User: A lone arginine sits on a strand amid the helices and loops of this site, on a bacterial MarR family transcriptional regulator. What suits a minibinder here?

Target: MNKNVDAALHAVFEANRILRDAGEHLAAAAGQTHSRRMILQAAGEGATVPDIARRLGLQRQSVQRVADELVHEGLARYEDNPQHRRSQLLVVTKAGDAALAVIHRAHAKWVDDIEAAVGPLDWAALRAGLERITRAVRDQDAPVSVTSRRSERDAHGASRK

Starting binder: MSEDFRNFSPEEMRDLERFARSFMRKLRRRGPGAVREIRQAFAEAAEDGDESAEAIYELLLEL

Structure prediction before any mutation:
Amino acid sequence: MNKNVDAALHAVFEANRILRDAGEHLAAAAGQTHSRRMILQAAGEGATVPDIARRLGLQRQSVQRVADELVHEGLARYEDNPQHRRSQLLVVTKAGDAALAVIHRAHAKWVDDIEAAVGPLDWAALRAGLERITRAVRDQDAPVSVTSRRSERDAHGASRK
Amino acid sequence: MSEDFRNFSPEEMRDLERFARSFMRKLRRRGPGAVREIRQAFAEAAEDGDESAEAIYELLLEL
């Protein structure tokens, strides 16, 4: 086992936990939760609650409850869906866009603070390496056509019988 | 107050006002420091040209 690979993968899990916690603090600074921010961004100029839930990996009932709160508070509005009469679009209001702008400014400042604290780092190379890892893991989970390896193994096994 | 918010429809103004009132209520529970910080955040977004952030900043000053 390559101990450097193992250590790097553990570092990714730790960074994910710490960065997620920081993201919640950024949303709170603008008076929002992380989930409310994500739902506002996903709604944009219009999306249904089921579509938002699917994209975010959240339960439909949870997204519906947050959407209702956002509408009550003036951050979003329900509009008729011209493409589907039985569904409504959640649409971000001018107030919702302004709240997102505040969060985006806080996020940008936080990113700048991280860069200053870390010092010189090849961020593009880091991102590319993480994307390669993600892609490799996804390929392991995809439907697999791996007949070549099994074919060679089956051939060797069969011949010994 | 409405005279300060050009180029917003009555519906848009209702959304902005609803948000500002709900948000100020939440902010006051945190204390005056939180109110000042968040108003400044909207002011900074307004300086980047966000008219809705400017309207919210002015509404938060009124509340």
């Amino acid at each position: 086992m390559n101990k450097n690979v193992d250590a790097a993968l553990h570092a990714v899990f730790e960074a994910n936990r710490i960065l997620r916690d920081a993201g919640e603090h950024l949303a709170a600074a603008a008076g929002q939760t992380h989930s409310r921010r994500m739902i506002l961004q996903a709604a944009g100029e219009g999306a249904t609650v089921p579509d938002i839930a699917r994209r975010l990996g959240l339960q439909r009932q949870s997204v519906q409850r947050v959407a209702d709160e956002l509408v009550h508070e003036g951050l979003a509005r329900y509009e008729d869906n011209p493409q589907h009469r039985r569904s409504q679009l959640l649409v971000v209001t001018k107030a919702g866009d302004a709240a997102l702008a505040v969060i985006h400014r806080a996020h940008a400042k936080w990113v700048d603070d991280i860069e200053a604290a870390v010092g010189p780092l090849d961020w593009a190379a880091l991102r590319a390496g993480l994307e390669r890892i993600t892609r490799a893991v996804r390929d392991q989970d995809a439907p697999v056509s791996v007949t070549s390896r099994r074919s060679e193994r089956d051939a060797h096994g069969a011949s010994r019988k | 107050m409405s005279e300060d918010f050009r180029n917003f429809s009555p519906e848009e103004m209702r959304d902005l006002e609803r948000f500002a009132r709900s948000f100020m209520r939440k902010l006051r529970r945190r204390g005056p420091g939180a109110v000042r910080e968040i108003r400044q955040a909207f002011a900074e977004a307004a300086e980047d040209g966000d008219e809705s952030a400017e309207a919210i900043y002015e509404l938060l000053l009124e509340l």

Reply: That is the target's R77, which forms salt bridges with binder residues E11 and D15. All structures and binding changes here are computed predictions, not lab measurements. Each variant is compared with the template, the best design so far.

User: How would binding shift with E44Y+D48Q?

Reply: It is predicted to stay about level, so the template stays. On the binder's second helix, Y44 rests against target R105 as the glutamate does, while Q48 gives up a salt bridge to it. That bridge seems dispensable in this pairing.

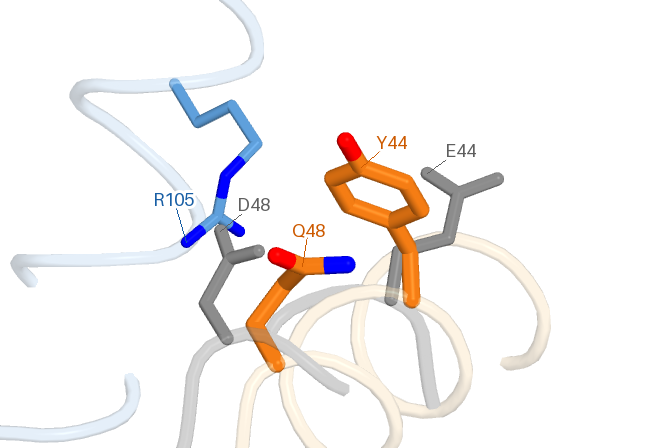
E44Y+D48Q beside target R105, with old side chains gray, new ones orange and target residues blue. Throughout, dashed lines are the polar contacts of just the one model drawn; only those that persist from model to model count as bonds in the text.

User: If we introduce D15L, should we expect improvement?

Reply: No, expect a decline. D15, on the binder's first helix, pairs with target R77 and touches T93. Leucine has no charge to offer the arginine, and the variant cannot be placed reliably.

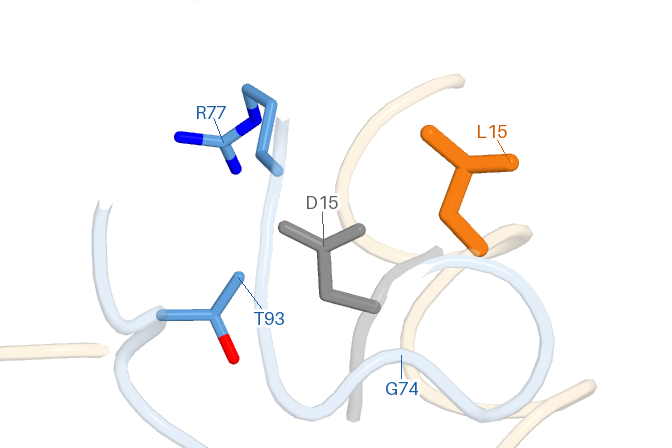
D15L laid onto the template's pose, near target G74, R77 and T93.

User: Can I order F8V without losing binding?

Reply: No, predicted binding drops. The binder's loop residue F8 lies against target K94. Valine may be too short to cover that lysine, though its position is uncertain.

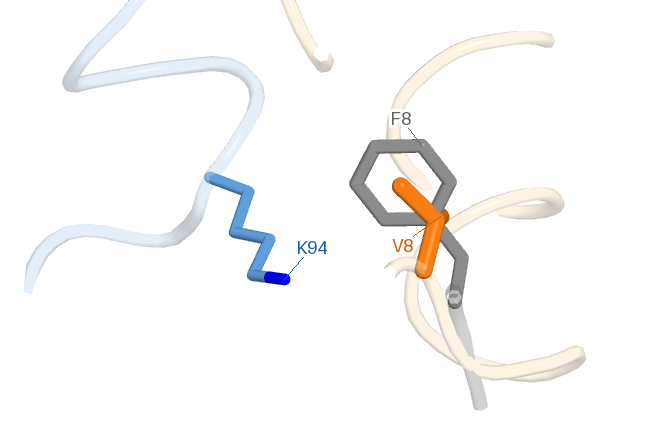
F8V beside target K94.

User: Does R18K give better affinity than the template?

Reply: No, modelled affinity is about equal, so R18 stays. Lysine, also long and positive, keeps the first helix's contacts with target H72, E73 and G74.

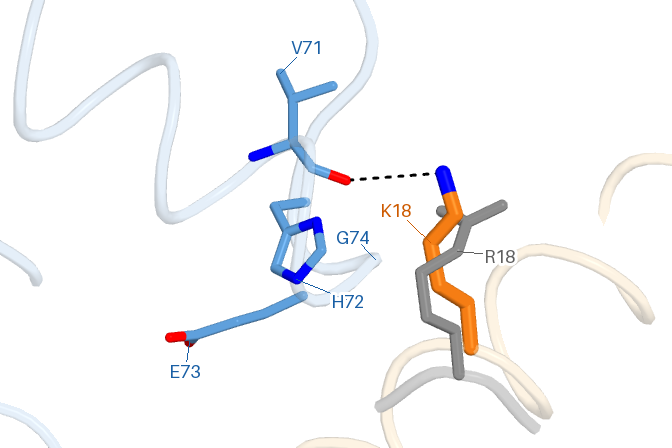
R18K with target V71, H72, E73 and G74.

User: What would F19Y+D50S do to binding?

Reply: It is predicted to strengthen greatly, and this becomes the template. On the first helix, Y19 keeps phenylalanine's backbone hydrogen bond to target E73 and its packing against L75 and A95. It adds contact with A99 and a hydrogen bond to the backbone of A30, which a hydroxyl makes possible.

Binder loop position 50 only grazes target A98 and A101, before and after. Elsewhere, binder A45 meets target A101 and V102, binder S52 bonds to the backbone of target K94, and binder I56 leaves target A95. The tyrosine is a tempting explanation, but the mutations come together, so neither gets sole credit.

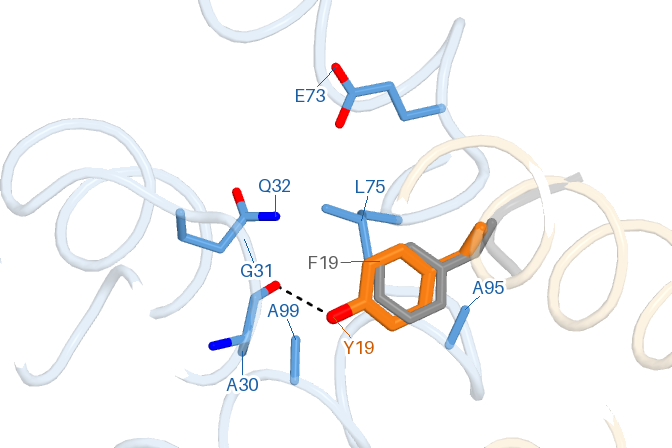
F19Y among target A30, E73, L75, A95 and A99.

User: Should we expect a gain from Y19F+S52E?

Reply: No, expect no meaningful change, and the template stays. F19 loses the links to target A30 and A99. On the third helix, E52 trades serine's hydrogen bonds to the backbone of target K94 and A98 for a salt bridge with K94, close to the like-charged D97. The mutations may offset each other, or the tyrosine hydroxyl may matter less than it appears to.

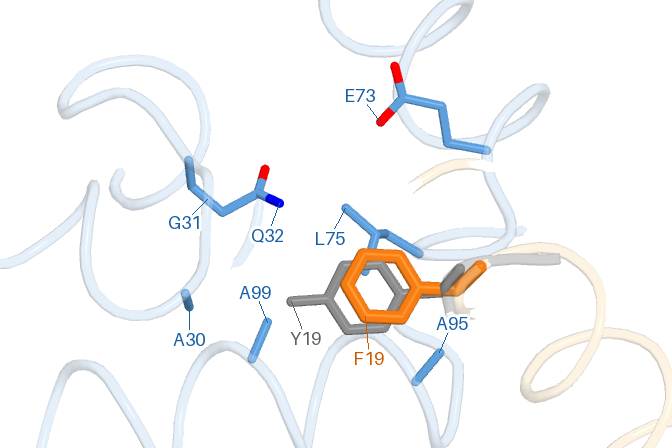
Y19F among target A30, E73, L75, A95 and A99.

User: Is Y19I safe to order?

Reply: No, predicted binding falls sharply, with no dependable placement. A short, branched side chain probably cannot fill the ring's space between target A30, L75, A95 and A99.

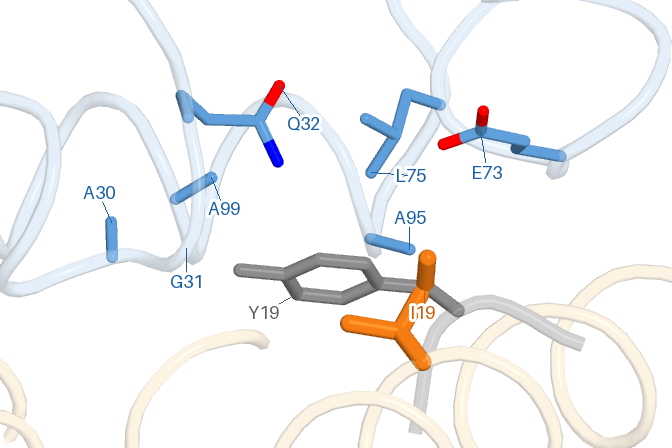
Y19I among target A30, L75, A95 and A99.

User: Does F8I+D15A beat the template's affinity?

Reply: No, computed affinity is far poorer. The variant removes both the ring against target K94 and the charge facing R77, and its new contacts are unclear. Either could contribute, since each position also suffers when mutated alone.

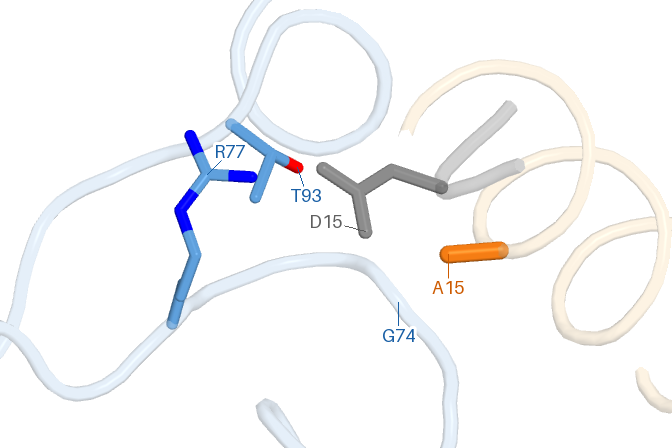
D15A laid onto the template's pose, near target G74, R77 and T93.

User: How would binding shift with D15L on the current template?

Reply: It is expected to weaken greatly. Leucine touches target G74 and T93 but cannot pair with R77. Binder E11 also loses its bridge to R77, binder R18 leaves target G74, and binder Y19 loses its backbone bond to target E73. The aspartate seems to hold this stretch of helix in place.

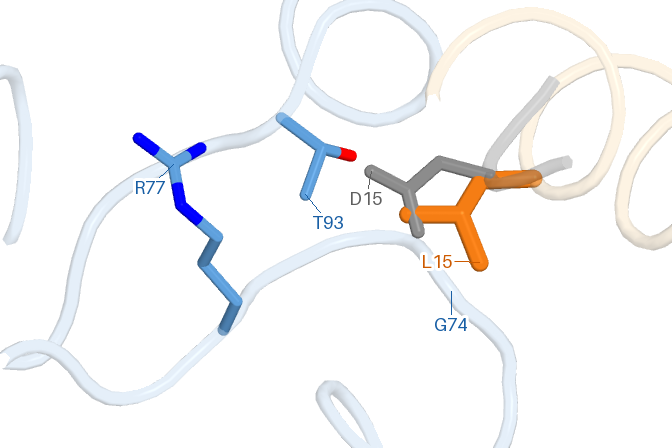
D15L with target G74, R77 and T93.

User: If we introduce L16E+E44R, should the binder improve?

Reply: No, expect a steep decline. In the template, L16 on the first helix lies against target K94 and A95, and E44 bridges to target R105. The variant has no trustworthy pose. Burying a charge at 16 and setting arginine against arginine at 44 are both plausible costs.

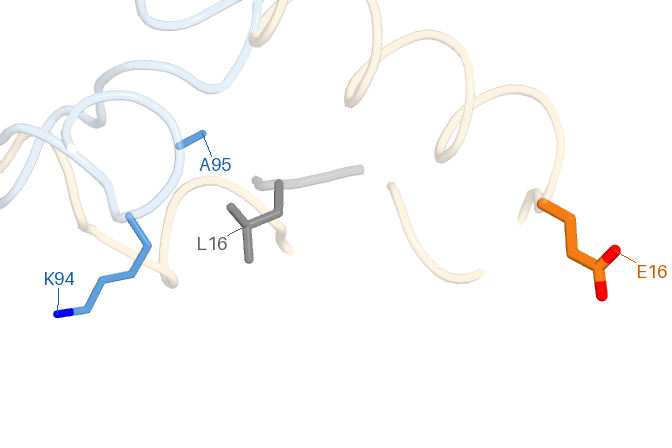
L16E laid onto the template's pose, near target K94 and A95.

User: Can I order F23Q+A53E without worry?

Reply: No, binding is predicted to drop. On the first helix, Q23 keeps the ring's contact with target G31 but loses A30. On the third, E53 presses against target A98, which alanine only brushes, and bridges to R105. Nearby packing shifts too, with binder A45 leaving target A101, for example. The new bridge evidently isn't enough, though the loss can't be pinned on either mutation.

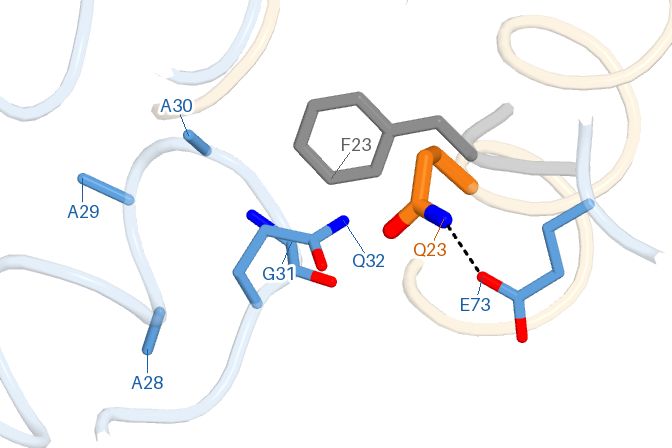
F23Q near target A29, A30, G31 and E73.

User: Does E12K+S52A give better affinity?

Reply: No, predicted affinity is much poorer, and the docking is uncertain. Binder E12, on the first helix, and S52 both touch target K94 in the template. A lysine at 12 could repel it, while alanine cannot make serine's hydrogen bonds to the target backbone.

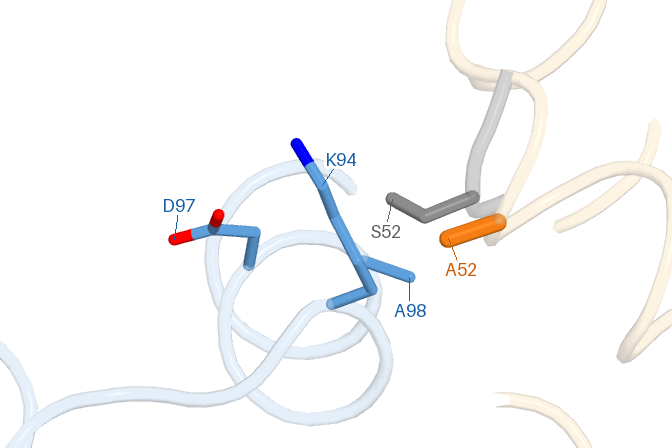
S52A with target K94, D97 and A98.

User: How would binding respond to F23L?

Reply: It is predicted to strengthen, and L23 joins the template. Phenylalanine packs against target A30 and G31, whereas leucine only skims them, so the contacts don't explain the gain. Perhaps a smaller nonpolar side chain fits more easily here.

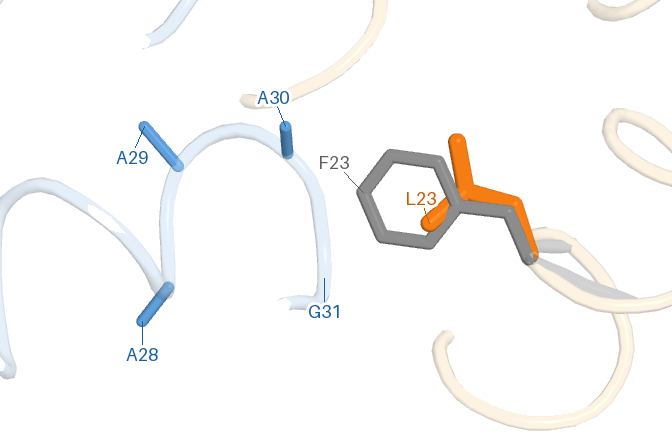
F23L beside target A28, A29, A30 and G31.

User: Should we expect improvement from E11D+D48F?

Reply: No, expect little change, so neither is kept. The shorter D11, on the first helix, loses the bridge to target R77. F48 still touches target R105 but has no charge to pair with it, and binder E44 stops packing there. Both lost bridges seem less important than that of binder D15.

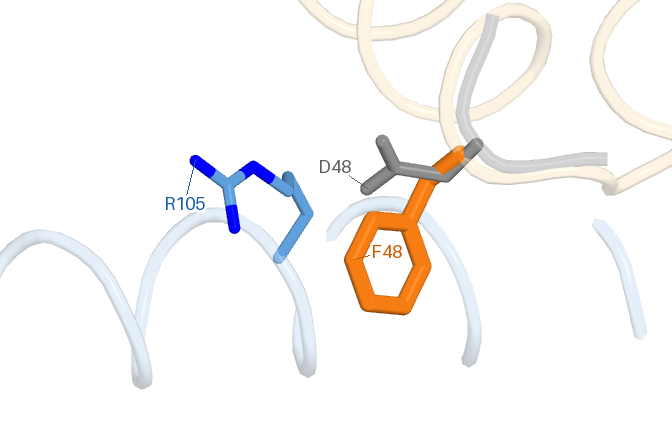
D48F beside target R105.

User: Can I order L16M and keep binding?

Reply: Yes, predicted binding holds steady, though the template keeps L16. Methionine, similarly hydrophobic, covers the same target residues, K94 and A95, while binder I38 slips off target A29.

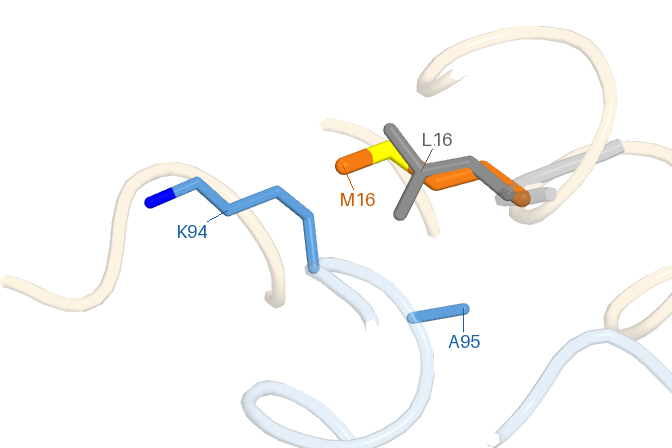
L16M with target K94 and A95.

User: Does I38G improve on the template's affinity?

Reply: Yes, modelled affinity is better, and the mutation is carried forward. On the second helix, glycine all but gives up isoleucine's contact with target A29. Meanwhile binder L23 settles against target A30, binder K26 meets target G31, and binder R30 hydrogen bonds to the backbone of target A28. Removing bulk may let the first helix sit closer.

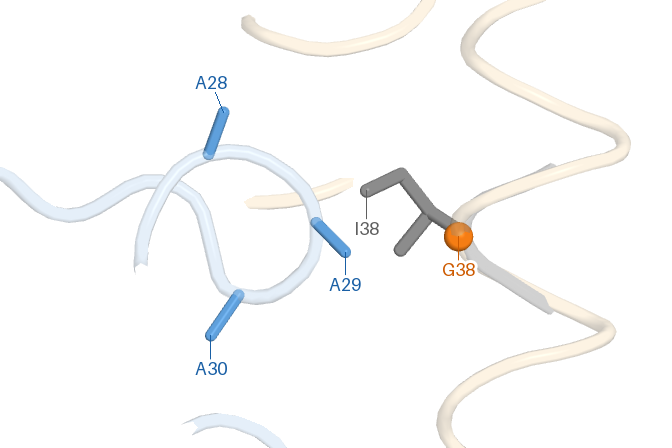
I38G beside target A28, A29 and A30.

User: Which design comes out best, and what does this target want?

Reply: The best carries F19Y+F23L+I38G+D50S. It is predicted to bind far better than the start, with a confidently modelled interface.

Final binder: MSEDFRNFSPEEMRDLERYARSLMRKLRRRGPGAVREGRQAFAEAAEDGSESAEAIYELLLEL

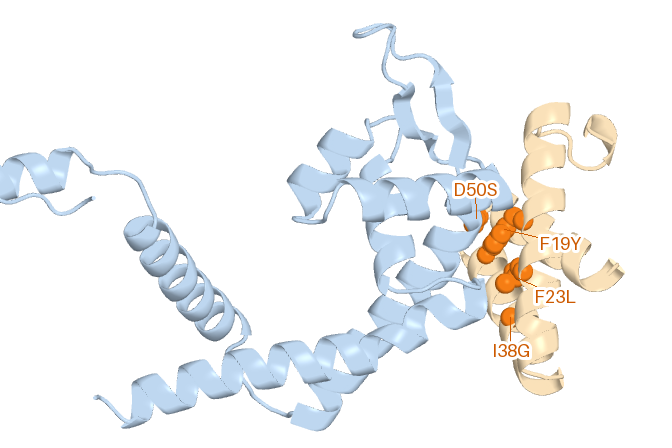
The final complex, target pale blue and binder pale orange, with side chains that differ from the start as orange spheres.

The predictions favor an interface led by the binder's first helix: aspartate at 15 facing target R77, an aromatic ring at 19 against target L75 and A95, and leucine or methionine at 16. Around target K94, they favor keeping binder F8 and, less certainly, E12 and a polar partner at 52. Near target A28 to G31 they prefer less bulk, with leucine at binder position 23 and glycine at 38. Binder position 18 accepts lysine, and the salt bridges from 11 and 48 look negotiable.

They disfavor leucine at 15, isoleucine at 19 and valine at 8. On the weaker evidence of paired mutations, they also argue against a charge at 16 and against positive side chains facing target K94 or R105.